# Tuning a minibinder against a bacterial glycosyl transferase

The starting design is a 65-residue minibinder that lays its second and third helices against a mostly helical surface of a bacterial family 1 glycosyl transferase. All structures and binding outcomes here are computer predictions, with nothing measured at the bench.

Target sequence: MKIAYVAVKGLPKGGGIEKVTEELGSRLVAKGHEVVVYSSRDYGTCGGTYKGMEIRAVPSINTKTLHKLSICYNATIDVLRSSDIDLVHVHAVGPSAFSIFPRLKGIPTVVQTHGLEWKRDKWGLIGKTFLRLSDYSVAYFPNKATSVSKVQKKYYEDRFGREVVYIPNGVSPTQHRAPNWIIEKGLMPGKFIFFAARLVEEKGAHYLIRAFRALKTDMKLVIAGDAAHSEGYKAHLKELAGEDARIIFPGFVTGAPMEELFSNAYLFCLPSTVEGLPVALLEAMNYGNCCVSSDIPENLEAAGEHGYVFRNRDVNDLRRVLGDLIVNPDKVMVKRKAAQEHVRRNYSWDSVADQFEELYMSLVKKNSVMTACAGMS

Starting design: SPKEEEIEEIIDGIVDGLENGDFSDDQRKVALNMLRIYEEVKENGDLDMVLFYLIFSYHFLLNFV

On the binder's second helix, Val30, Asn33 and Met34 gather around target Leu104, and Ile37 meets target Ile100 and Arg103. Further along, binder Glu40 pairs with target Arg103 and Arg162, while binder Val41 and Asn44 rest on target Tyr140. The third helix presents Met49, Phe52, Tyr53, Phe56 and Phe60 to a largely hydrophobic strip of the target. Each trial mutates the working design, meaning the best variant so far, and is compared with it.

1. F60W enlarges a third-helix phenylalanine that touches target Leu80, Phe101, Leu104 and Lys105. The variant underperforms in silico and is dropped. The model cannot place it reliably, so there are no new contacts to read, but tryptophan's double ring may be too bulky for this site.

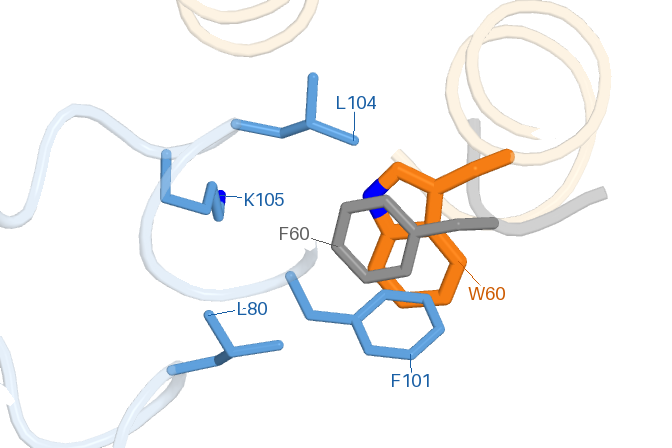
F60W beside target Leu80, Phe101, Leu104 and Lys105, with the old side chain gray, the new one orange and target residues blue. Here and below, any dashes link polar atoms that lie close in one sampled model; the description keeps to bonds found in a majority of the models.

2. F52I puts a branched aliphatic side chain in place of a third-helix ring that lies against target Phe141. By the model, the result is less likely to bind, so Phe52 stays. No dependable pose emerges. Isoleucine plausibly lacks the reach and flat face to replace the contact between rings.

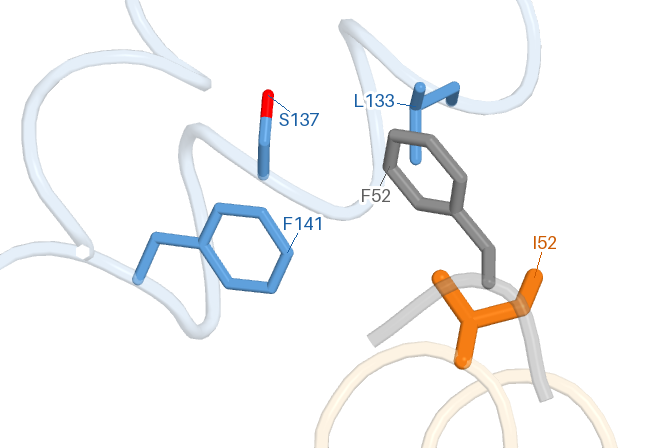
F52I with target Leu133, Ser137 and Phe141.

3. V30Q swaps the second-helix valine resting on target Leu104 for a longer, polar glutamine. It falls behind the working design in silico and is set aside. Its position on the target is uncertain, though an amide is probably a poorer neighbour for leucine than a compact hydrocarbon is.

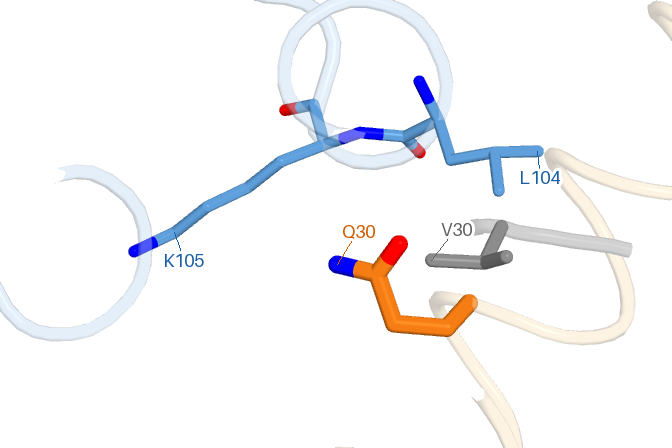
V30Q next to target Leu104 and Lys105.

4. E40W replaces the second-helix glutamate, which forms salt bridges with target Arg103 and Arg162, with a large neutral aromatic. The model rates binding as less likely, and the mutation is discarded. There is no trustworthy pose to inspect, but losing the negative charge is a likely cost.

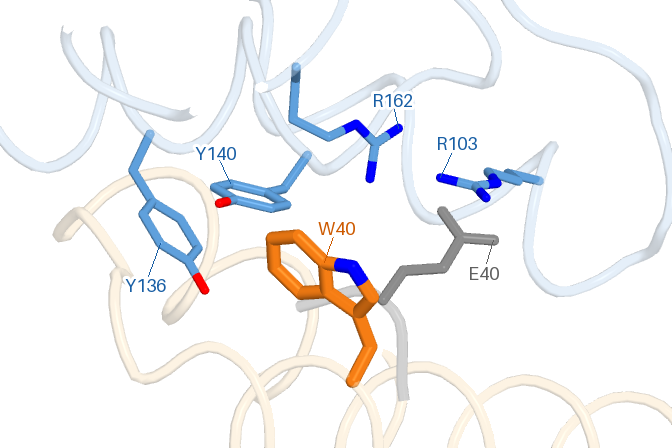
E40W, laid onto the earlier design's pose, with target Arg103, Tyr136, Tyr140 and Arg162.

5. E40R reverses the charge facing target Arg103 and Arg162. This variant underperforms in silico, leaving the working design unchanged. The model settles on no clear binding arrangement. Presumably a positive side chain is repelled where glutamate was attracted.

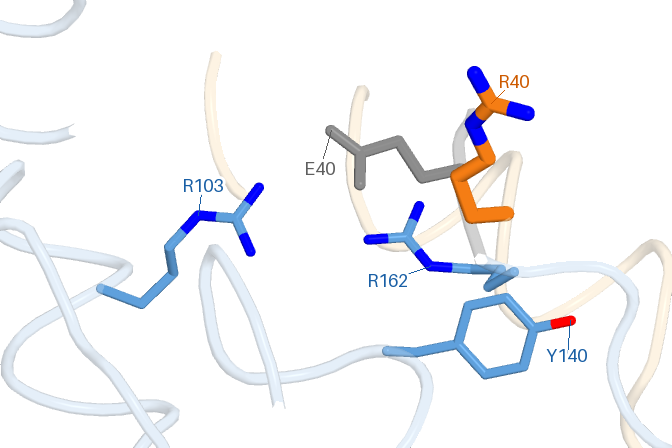
E40R with target Arg103, Tyr140 and Arg162.

6. E40D keeps the charge that pairs with target Arg103 and Arg162 and shortens the side chain by one carbon. The variant is less likely to bind, by the model, so Glu40 remains. Its placement is also unreliable. Aspartate may fall short of the arginines, and together the three substitutions suggest that both charge and reach matter here.

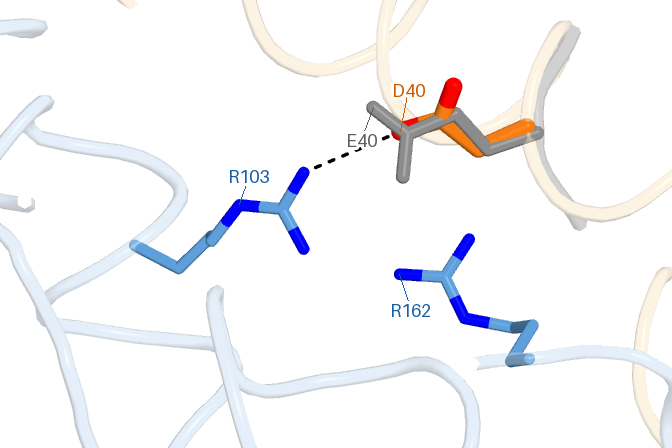
E40D alongside target Arg103 and Arg162.

7. M49F exchanges a flexible third-helix methionine, in contact with target Leu133 and Tyr136, for an aromatic ring. It outperforms the working design in silico by a wide margin and is carried forward. Phe49 keeps those partners and adds target Ser137, Tyr140 and Phe141. Elsewhere, binder Phe52 gains target Ala97, binder Phe56 gains target Phe98, and binder His59 forms a hydrogen bond to target Tyr73. The ring probably fills this aromatic patch more completely, which may help seat the whole helix.

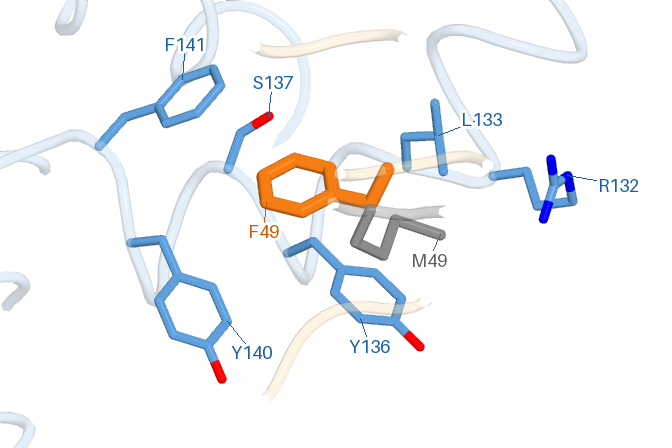
M49F among target Arg132, Leu133, Tyr136, Ser137, Tyr140 and Phe141.

8. N44S trims a second-helix asparagine that leans on target Tyr140. Binding becomes more likely, by the model, and the mutation joins M49F in the working design. Ser44 touches both target Tyr136 and Tyr140, perhaps because a smaller polar residue tucks in more easily beside the rings. Some packing is lost: binder Val41 with target Tyr140, binder Phe49 with target Leu133, and binder Phe56 with target Phe98. The contacts alone therefore do not fully explain the gain.

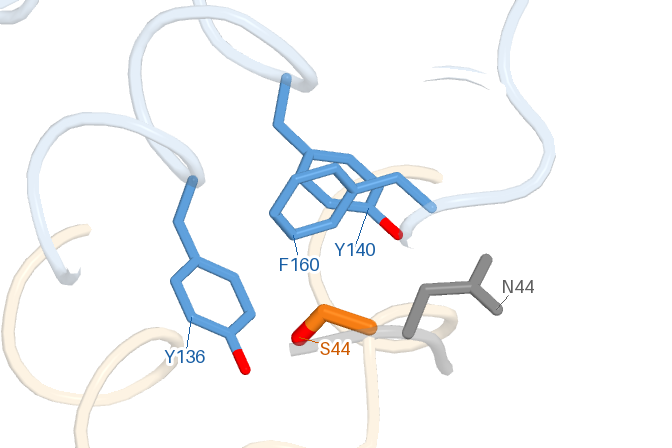
N44S with target Tyr136, Tyr140 and Phe160.

9. I37V removes one carbon from the second-helix isoleucine that sits against target Ile100 and Arg103. The two designs come out about level in silico, and Ile37 is retained. Val37 holds on to target Arg103 but loses Ile100. Meanwhile, binder Glu40 adds packing against target Arg162, and binder Phe49 slips off target Ser137. These small shifts may roughly cancel.

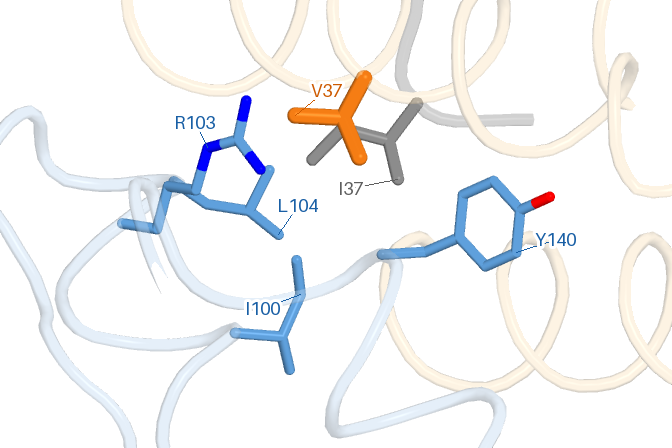
I37V near target Ile100, Arg103, Leu104 and Tyr140.

10. V41F places a large ring on the second helix, where valine now only grazes target Tyr140. The model finds this variant less likely to bind, and it is not kept. Phe41 reaches target Ile100, Tyr140 and Phe141, but binder Ile37, Ser44 and Phe49 lose their respective contacts with target Ile100, Tyr136 and Ser137. The ring appears to make its own contacts by crowding out those of its neighbours.

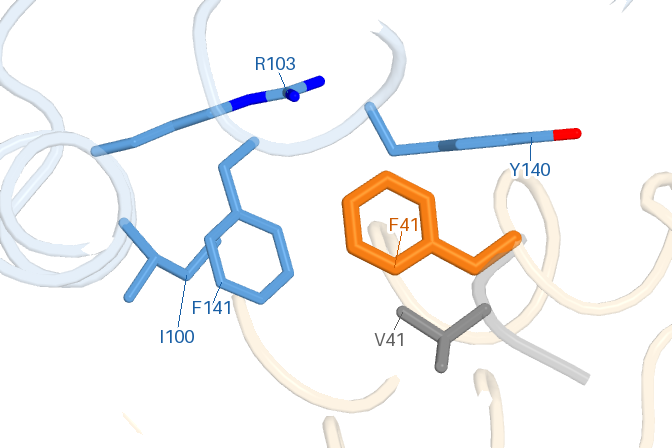
V41F with target Ile100, Arg103, Tyr140 and Phe141.

11. F56I substitutes isoleucine for a third-helix ring that, in the working design, rests on target Phe101. The variant outperforms in silico, so the working design becomes N44S/M49F/F56I. Ile56 keeps target Phe101 and also meets target Phe141. A compact branched side chain may fit between these two rings better than another ring does.

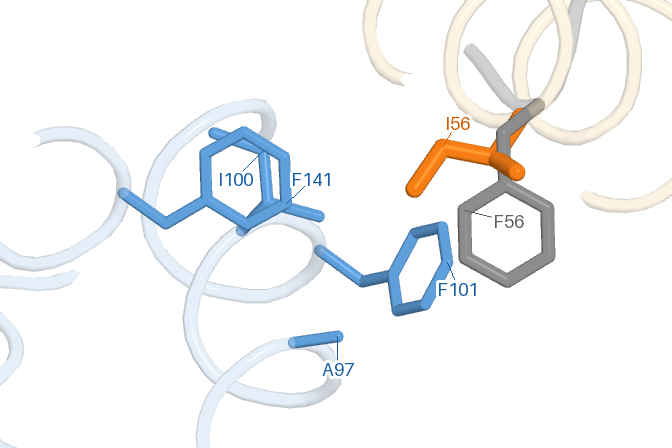
F56I amid target Ala97, Ile100, Phe101 and Phe141.

12. D48E lengthens a third-helix aspartate that has no consistent contact with the target. The modelled likelihood of binding is essentially unchanged, and Asp48 stays. Glu48 does form a salt bridge with target Arg132. Such a pair may add little at the edge of an interface, where water competes for both charges.

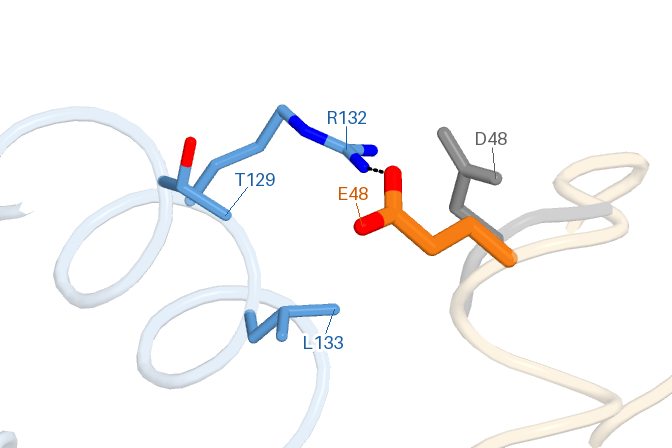
D48E beside target Thr129, Arg132 and Leu133.

13. F60V shrinks the third-helix residue that contacts target Leu80, Phe101, Leu104 and Lys105. It underperforms heavily in silico and is rejected. Val60 still touches the hydrophobic partners but no longer reaches target Lys105. Binder Val30 also loses that lysine, while binder Ser57 gains target Leu104. Valine probably leaves the site underfilled. With the tryptophan result, this suggests a space sized for phenylalanine.

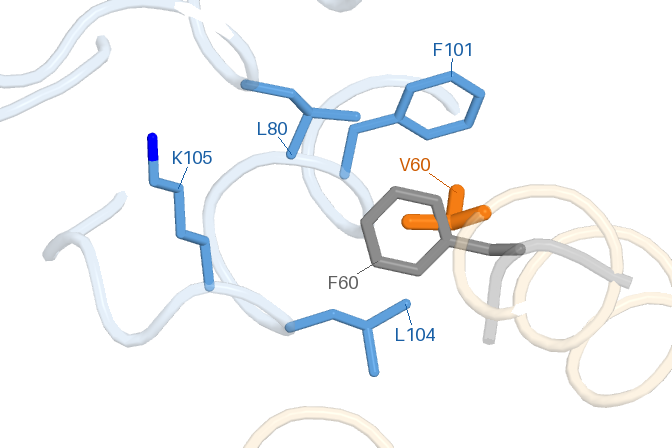
F60V with target Leu80, Phe101, Leu104 and Lys105.

The best design of the series is N44S/M49F/F56I. It far outperforms the start in silico, and the model is confident about its interface.

Final design: SPKEEEIEEIIDGIVDGLENGDFSDDQRKVALNMLRIYEEVKESGDLDFVLFYLIISYHFLLNFV

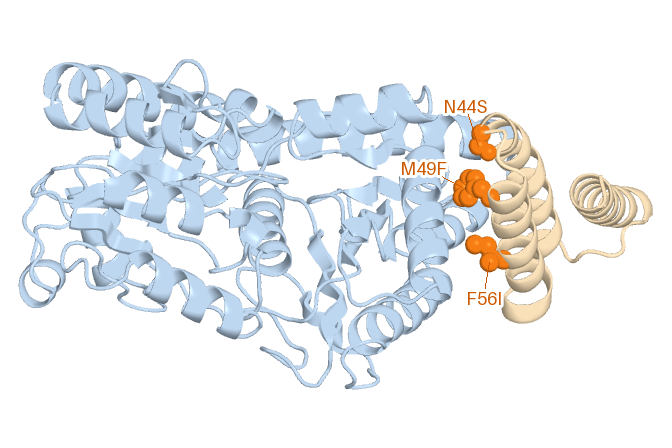
The whole final complex, with the target pale blue, the binder pale orange and the side chains that differ from the start as orange spheres.

Against this target, the predictions favor a third helix with hydrophobic side chains matched in size to each site. Phenylalanine at binder position 49 brings the largest predicted gain, spanning target Leu133, Tyr136, Ser137, Tyr140 and Phe141 in the final model. Phenylalanine is also preferred at binder position 52, against target Ala97 and Phe141, and at 60, against target Leu80, Phe101, Leu104 and Lys105. At binder position 56, the smaller isoleucine does better.

On the binder's second helix, the predictions favor valine over polar glutamine at 30, a glutamate at 40 to reach target Arg103 and Arg162, and a small serine at 44 beside the target's tyrosines. There is some latitude at binder position 37, for isoleucine or valine, and on the third helix at 48, for either acidic residue. The model argues against crowding binder position 41 with a ring, trading the ring at 52 for isoleucine, changing the charge or reach of Glu40, and enlarging or, especially, shrinking Phe60.